# Side-chain replacements in a nanobody against a *Stephania cephalantha* F-box/LRR-repeat protein

A surface that places broad aromatic rings beside charged groups poses a double problem: a binder must cover the rings without leaving buried charges unpaired. The site examined here, on an F-box/LRR-repeat protein from *Stephania cephalantha*, was of this kind. All structures and changes in binding came from computational prediction, and none was measured experimentally.

Target sequence, possibly a single domain of the protein: MSCLRSINLSRSRFLSHTGLSNLVVNCQYLVEIDLSGVTKLTDLGALAISKASNLEKLWLAVCRLITDVGIGYIADGCRKLKLIDLRWCLGVGDLGVGLIAVKCEEIRSLYLSYVNVSLIFAQTLSLSC

Starting nanobody (VHH), numbered sequentially rather than by an antibody scheme: QVKLQESGGGLVQPGGSLRLSCASSVPLISIFDHGWYRQAPGKQRELVAGIASTDDTLYADSVKGRFTISRDDAKNTVFLQMNSLTTEDTAVYYCNAELNYGRGYTQYWGQGTQVTVSS

Co-folded model of the target and the binder:
């Protein structure tokens, strides 16, 4: 659907990075993607998401296989990002969160509950935003 | 509305153990995650342990290897097993629940249960 702006794929068990890539390529107007609970999603899936250059809101809660590398892809590609939910992204830490904070200049909502960020970094991030 | 009720706190000697319970008024399957937090007098509330609906867990560095979070869906209860307690573990312990995946941020807190580690 070429005019699709929002898609909810939360808790999908059969989503592949190839399928996600095809979705993003064919739906260039995507603004919102919910991938919460897609626990098998890897940094390759994050790379696919990074091609959604109009993306404003991204939910990745419990995507435990995504690392700072995948978050870096998203930060580089999704420059319009206003909301990202990283709750329980246990592979993500100070570096990945920092890349979002620096590169996604429109960020307004950053959900970090149960993310492995240091206390000092979380404090510094709150002062910068 | 989710109601959370903590129990199992009390007075224990250093090196001892306690098991905290957090009973939920709704099935745990309908809840995204739970956390145990603690607050000592004059200090900020801090995360101790969390468990997601996927059974992923996370522990504060200060309690790793000593504390274990778990849940029992049949009992609608989340537990915190606290072993090898020290005086630094003295605090009020709070249960927290986040109701929603993704597009909703509705948290509930219990009233707290006192844990005191003293000779």
């Amino acid at each position: 659907m070429s005019c699709l702006r929002s898609i909810n794929l939360s808790r999908s068990r059969f989503l592949s990075h190839t399928g996600l890539s095809n979705l993003v390529v064919n739906c260039q107007y995507l603004v919102e993607i919910d991938l919460s609970g897609v626990t098998k999603l890897t940094d390759l899936g994050a790379l696919a998401i990074s091609k959604a250059s109009n993306l404003e809101k991204l939910w990745l809660a419990v995507c435990r296989l995504i690392t700072d590398v995948g978050i870096g892809y998203i930060a580089d590609g999704c420059r319009k990002l206003k909301l990202i939910d990283l709750r329980w992204c246990l592979g993500v830490g100070d570096l990945g969160v920092g890349l979002i904070a620096v590169k996604c200049e429109e960020i307004r909502s950053l959900y970090l509950s149960y993310v492995n960020v240091s206390l000092i970094f979380a404090q510094t991030l709150s002062l910068s935003c | 509305q989710v109601k959370l009720q903590e129990s199992g706190g009390g007075l224990v000697q250093p090196g001892g153990s306690l098991r905290l319970s957090c009973a939920s008024s709704v099935p745990l399957i309908s809840i995204f995650d739970h956390g145990w937090y603690r607050q000592a007098p004059g200090k900020q509330r801090e995360l101790v342990a969390g468990i997601a609906s996927t059974d992923d867990t996370l522990y504060a560095d200060s309690v790793k290897g000593r504390f274990t979070i778990s849940r029992d869906d049949a009992k609608n209860t989340v537990f915190l097993q606290m072993n090898s307690l020290t005086t630094e573990d003295t605090a009020v312990y709070y249960c927290n629940a986040e109701l929603n995946y993704g597009r909703g941020y509705t948290q509930y807190w219990g009233q707290g249960t006192q844990v005191t580690v003293s000779s």

In the starting model, the binder's Phe32 and Asp33 (CDR1) and Ala52, Asp56 and Leu58 (CDR2) surrounded Trp88 in a target loop, while framework Leu47 rested on target Tyr114. CDR3 reached across to the target's strands, which presented Trp59 alongside the acidic Asp34 and Asp85. Each step modified the best design so far, called the reference, and was compared with it.

## Step 1: Tyr105His

Tyr105His, in CDR3, was predicted to impair binding. The tyrosine had hydrogen-bonded to target Trp59 and Asp85 and lain against Arg87 and Tyr111, whereas the shorter histidine kept only Tyr111. The contacts alone could not establish whether those losses caused the decline. The starting design remained the reference.

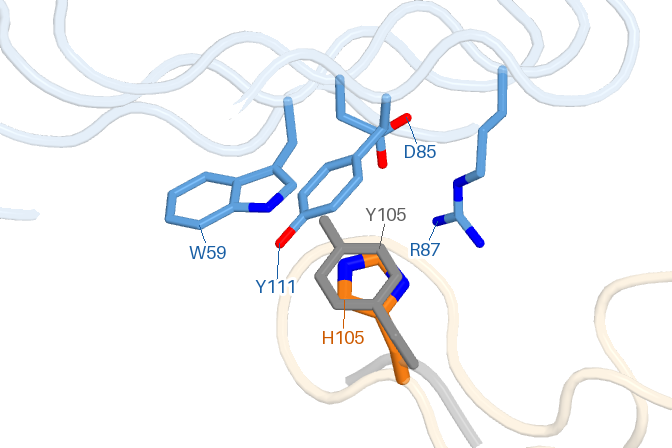
Tyr105His beside target Trp59, Asp85, Arg87 and Tyr111, with the old side chain in gray, the new one in orange and target residues in blue. Each close-up shows one of several predicted models, with close polar atoms joined by dashes; the text goes by what most predictions agree on, which may be fewer bonds.

## Step 2: Ala52Asn

The predicted effect of Ala52Asn, in CDR2, was positive. Asparagine lay against target Trp88, as alanine had. Nearby, binder Thr54 exchanged its contact with target Val62 for a hydrogen bond to Arg64, and binder Asn100 lost its backbone hydrogen bond to target Arg87. The small, neutral amide may therefore have helped indirectly, by adjusting how the loop sat. This variant became the reference.

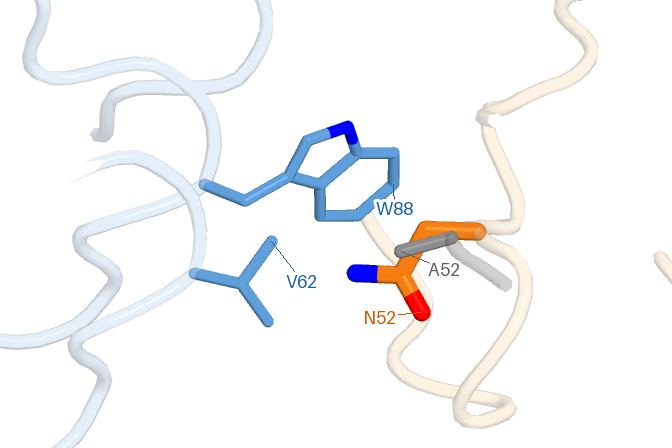
Ala52Asn with target Val62 and Trp88.

## Step 3: Gly50His

Gly50His, in CDR2, was computed to be unfavorable. Glycine had only grazed target Trp88 and Tyr114; histidine pressed against both and hydrogen-bonded to Tyr114. Binder Ile29 and Tyr101 gained backbone hydrogen bonds, but Asp33 and Leu47 lost their hold on target Tyr114. A side chain here probably disturbed the existing fit around the two rings, and Gly50 was retained.

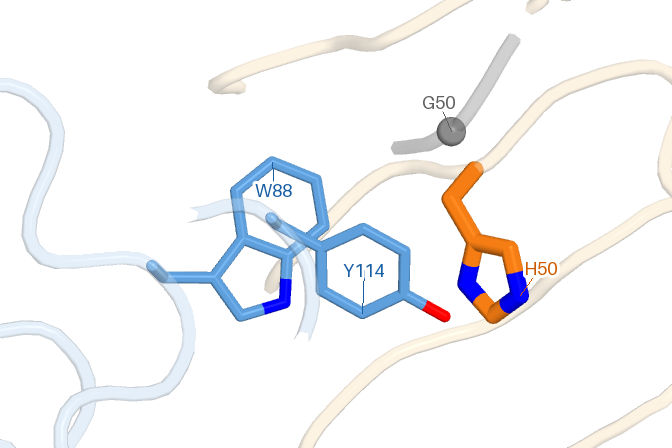
Gly50His with target Trp88 and Tyr114.

## Step 4: Asp33Met, Asn52Glu and Asn100Gln

Predicted affinity fell sharply with Asp33Met, Asn52Glu and Asn100Gln together. In the reference, Asp33 had hydrogen-bonded to target Trp88 and touched Tyr114, Asn52 had adjoined Trp88, and Asn100 in CDR3 had scarcely reached target Arg87. The variant could not be placed reliably on the target. Removing a hydrogen-bond acceptor and adding a longer acid beside Trp88 were both plausible causes, but neither was isolated. The reference was unchanged.

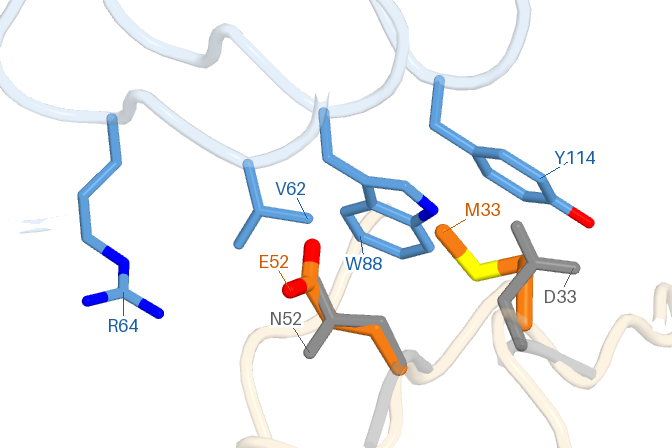
Asp33Met and Asn52Glu, laid onto the reference pose, with target Val62, Arg64, Trp88 and Tyr114.

## Step 5: Ile51Phe, Asp56Trp and Arg103Leu

The combination of Ile51Phe, Asp56Trp and Arg103Leu was predicted to be severely damaging and was discarded. Ile51 in CDR2 had been marginal to the interface. Asp56, however, had formed a salt bridge with target Arg64 while touching Trp88 and Leu90, and Arg103 in CDR3 had paired with target Glu32 and lain on Trp59. No credible binding mode emerged, perhaps because hydrophobic side chains could not satisfy those target charges.

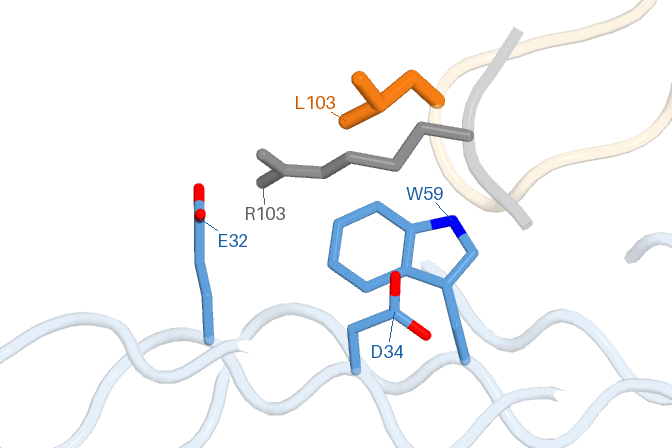
Arg103Leu, laid onto the reference pose, with target Glu32, Asp34 and Trp59.

## Step 6: Asn52Leu, Thr54Met and Arg103Met

For Asn52Leu, Thr54Met and Arg103Met, the predicted effect was strongly negative. Leucine replaced the amide beside target Trp88, and the methionines removed the groups that had hydrogen-bonded to target Arg64 and paired with Glu32. The variant's position was too uncertain to reveal new contacts or single out a cause, and the reference stood.

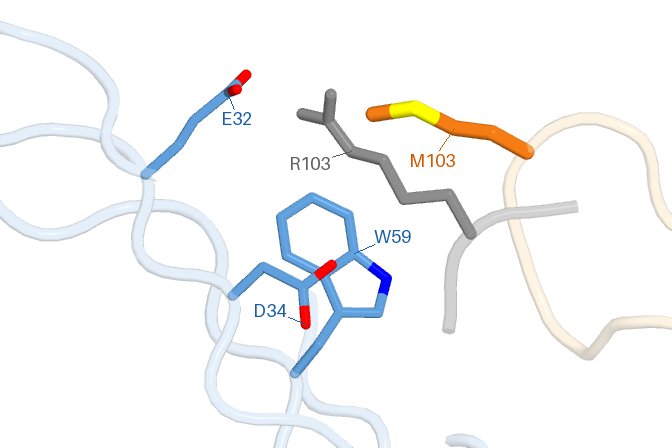
Arg103Met, superimposed on the reference pose, with target Glu32, Asp34 and Trp59.

## Step 7: Asp33His, Tyr101Ile and Arg103Asn

Together, Asp33His, Tyr101Ile and Arg103Asn were computed to be highly unfavorable. The original residues had spanned the site: Asp33 at target Trp88 and Tyr114, Tyr101 of CDR3 over target Arg11, Ser36, Gly37 and Val62, and Arg103 at target Glu32 and Trp59. Disturbing these regions at once may explain why no dependable complex was obtained. None of the replacements was kept.

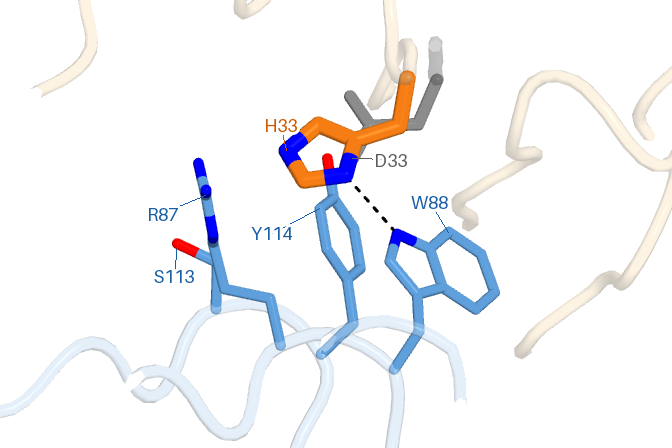
Asp33His with target Arg87, Trp88, Ser113 and Tyr114.

## Step 8: Leu58Lys

Leu58Lys, in CDR2, was predicted to improve binding. Lysine preserved leucine's contacts with target Trp88 and Tyr114 and added a hydrogen bond to Asn116. Its hydrocarbon stem could evidently cover the rings while its amino group reached a polar partner, a likely source of the benefit. Elsewhere, binder Asn100 regained its backbone bond to target Arg87, and Asp33 lost contact with target Tyr114. Lys58 joined Asn52 in the reference.

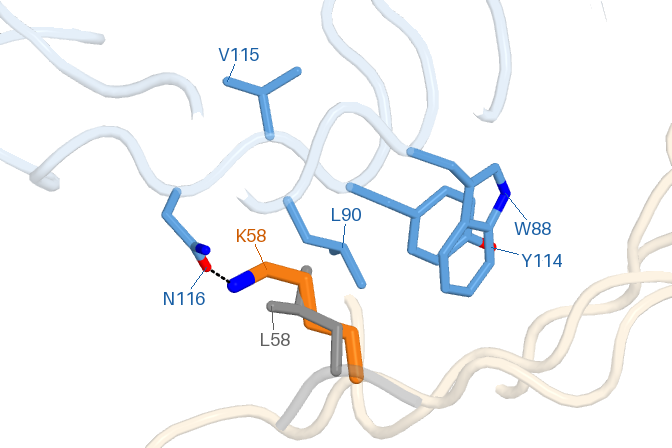
Leu58Lys with target Trp88, Leu90, Tyr114, Val115 and Asn116.

## Step 9: Arg103Phe

With Arg103Phe, predicted affinity fell. Arginine's salt bridge to target Glu32 and its contact with Trp59 disappeared, and phenylalanine found no consistent partner, although binder Glu98 gained a salt bridge to target Arg87. A ring without a polar group was probably a poor match for this acidic patch, and Arg103 stayed in the reference.

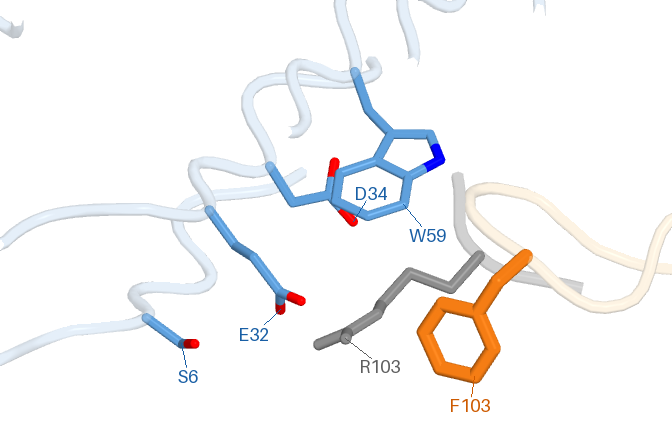
Arg103Phe with target Ser6, Glu32, Asp34 and Trp59.

## Step 10: Gly50Asn

Gly50Asn was predicted to impair binding greatly and was not adopted. Like histidine, asparagine filled the space by target Trp88 and Tyr114 and hydrogen-bonded to the latter. Binder Ile29 and Tyr101 again gained backbone bonds, while Thr54 lost its bond to target Arg64 and Tyr101 left target Gly37. These distant changes suggested that the added side chain altered the seating of the binder.

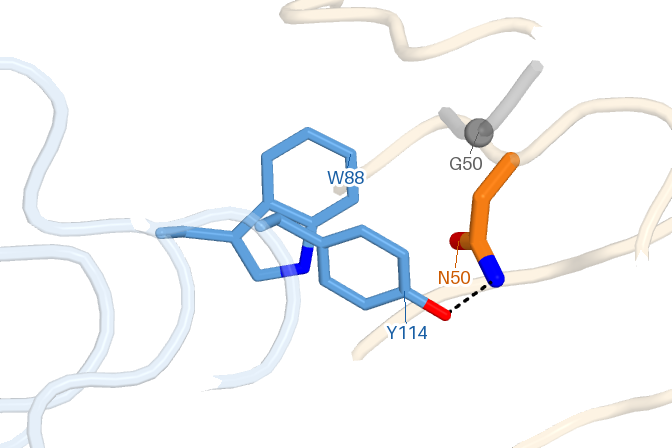
Gly50Asn with target Trp88 and Tyr114.

## Step 11: Gly50Thr, Asn100Gly and Tyr101Pro

Gly50Thr, Asn100Gly and Tyr101Pro had a large negative predicted effect, leaving the reference as it was. Asn100 had made a backbone bond to target Arg87, and Tyr101 had covered target Arg11, Ser36 and Gly37. The variant had no trustworthy placement. Flexible glycine next to rigid proline could have reshaped CDR3, but the branched side chain at position 50 might equally have been responsible.

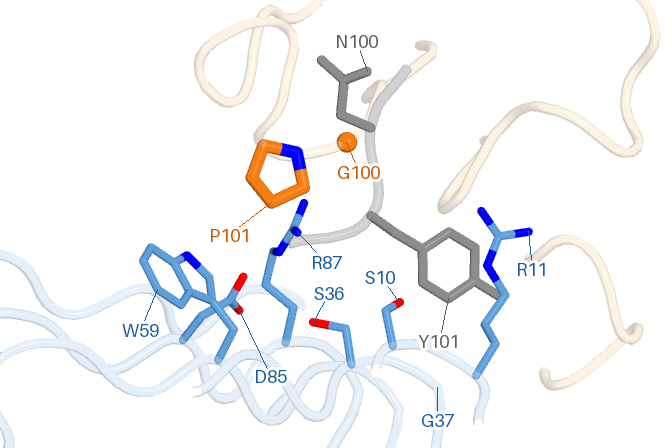
Tyr101Pro and Asn100Gly, laid onto the reference pose, with target Ser10, Arg11, Ser36, Gly37, Trp59, Asp85 and Arg87.

## Step 12: Phe32Met, Asp33Val and Arg103Phe

The set of Phe32Met, Asp33Val and Arg103Phe was computed to be unfavorable, and the binder shifted on the target. Phe32 had nestled among target Ala61, Val62, Arg87 and Trp88; methionine kept Val62 but otherwise moved to Arg11, Ser36 and Gly37. Val33 touched target Trp88 without aspartate's hydrogen bond. Phe103 now lay across the target from Ser6 to Asn8 and over Glu32, Asp34 and Trp59, with a backbone bond to Asp34 but no salt bridge. This broad contact apparently did not compensate for the losses, and the variant was set aside.

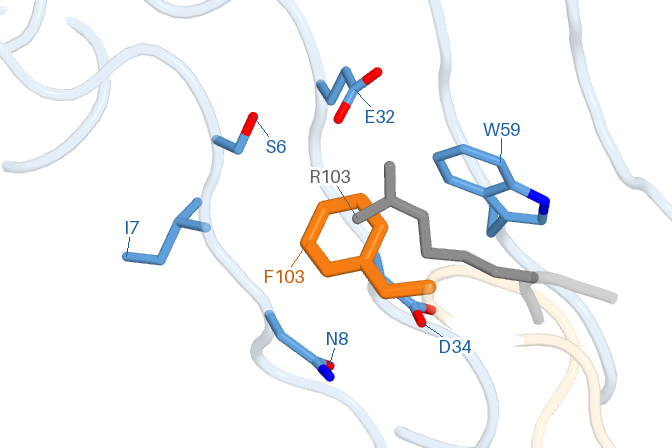
Arg103Phe with target Ser6, Ile7, Asn8, Glu32, Asp34 and Trp59.

## Step 13: Ser53Tyr, Thr54Ala and Arg103Tyr

Predicted affinity rose with Ser53Tyr, Thr54Ala and Arg103Tyr. In CDR2, where Ser53 had made no lasting contact, tyrosine lay against target Arg11 and Val62, and Ala54 maintained a hydrogen bond to target Arg64 through its backbone. Tyr103 gave up the salt bridge to target Glu32 but rested on Trp59 and Asp34 and hydrogen-bonded to the latter, plausibly through the hydroxyl that phenylalanine lacked.

Binder Glu98 also paired with target Arg87, while Asn100 lost its bond to that residue and Tyr101 left target Arg11 and Ser36. No single replacement could be credited, and all three entered the reference.

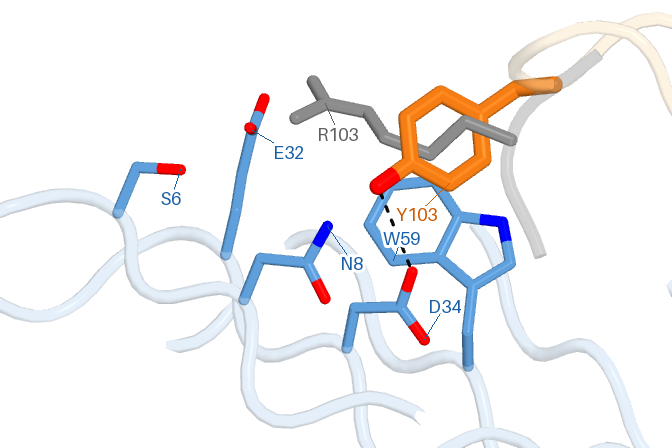
Arg103Tyr with target Ser6, Asn8, Glu32, Asp34 and Trp59.

## Step 14: Asn52Asp

Asn52Asp was predicted to be highly damaging. Asparagine had by now settled against target Val62 and Trp88, but the aspartate variant yielded no reliable complex. Because the two residues have almost the same shape, the likely cause was a negative charge against a nonpolar surface, or the loss of the amide's hydrogen-bond donor. Asn52 was retained.

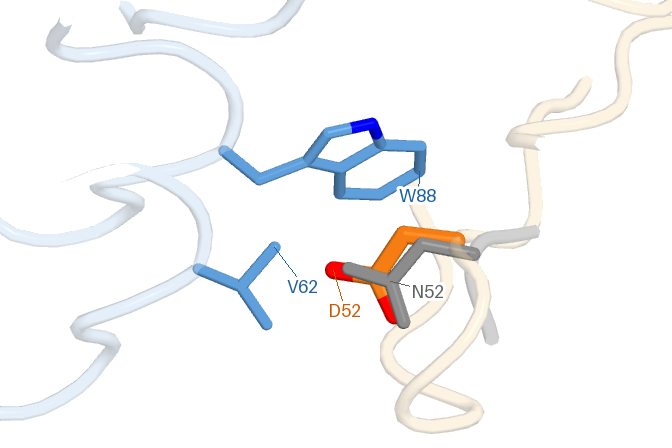
Asn52Asp, superimposed on the reference pose, with target Val62 and Trp88.

## Step 15: Gly50Asp

With Gly50Asp, predicted affinity dropped steeply, and glycine was kept. Aspartate contacted target Trp88 and Tyr114 and hydrogen-bonded to Tyr114. Binder Ile29 and Tyr53 gained contacts, but Lys58 lost its bond to target Asn116 and Tyr103 parted from target Asp34. Since neutral side chains had also been computed to be unfavorable here, crowding seemed a better general explanation than charge.

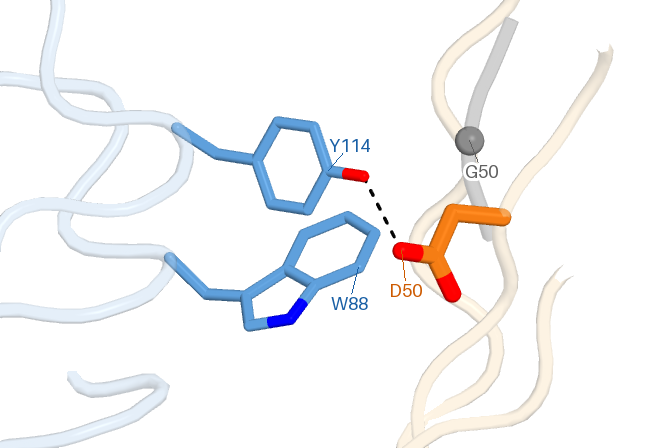
Gly50Asp with target Trp88 and Tyr114.

## Step 16: Tyr105Asn

Tyr105Asn was predicted to be tolerated, with essentially no change in binding. Tyrosine had hydrogen-bonded to target Asp85 and lain against Arg87 and Tyr111, whereas asparagine made no persistent contact. The contacts did not explain why this loss was harmless when histidine had been unfavorable in the starting design. The reference kept Tyr105.

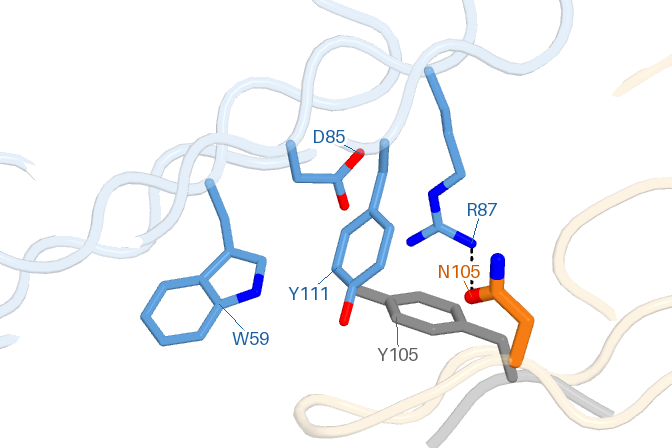
Tyr105Asn with target Trp59, Asp85, Arg87 and Tyr111.

## The resulting design

The best design overall was that of step 13, carrying Ala52Asn, Ser53Tyr, Thr54Ala, Leu58Lys and Arg103Tyr. Its interface was modelled with confidence, and its predicted binding was far better than that of the starting nanobody.

Final sequence: QVKLQESGGGLVQPGGSLRLSCASSVPLISIFDHGWYRQAPGKQRELVAGINYADDTKYADSVKGRFTISRDDAKNTVFLQMNSLTTEDTAVYYCNAELNYGYGYTQYWGQGTQVTVSS

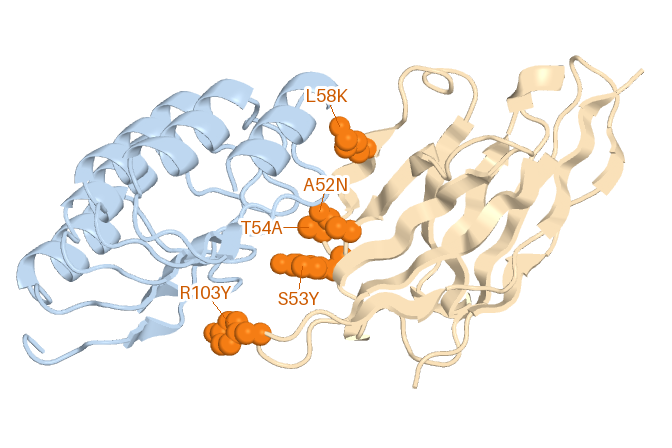
The final complex, with the target in pale blue, the binder in pale orange and the side chains that differ from the start as orange spheres.

## What the target asked of a binder

The predictions favored a close fit around target Trp88 and Tyr114. The clearest preferences, each tested by single replacements, were glycine at binder position 50, a neutral amide at 52, and lysine at 58, long enough to cover the rings and reach target Asn116. Aromatic Phe32, hydrogen-bonding Asp33, hydrophobic Leu47 and Asp56, paired with target Arg64, completed this core, although none was tested alone.

Around the core, the predictions favored, as a group, an aromatic residue at 53 over target Arg11 and Val62, a small residue at 54 with its backbone bonded to target Arg64, and tyrosine at 103, combining a ring for target Trp59 with a donor for Asp34. Binder Glu98 supplied a counter-charge for target Arg87. Tyr105 was well connected but appeared dispensable in the final design.

The models argued against adding a side chain at 50, an acid at 52, or a purely nonpolar residue at 103, and against stripping several polar contacts at once. New contacts were no guarantee of better predicted binding, particularly when they displaced existing ones.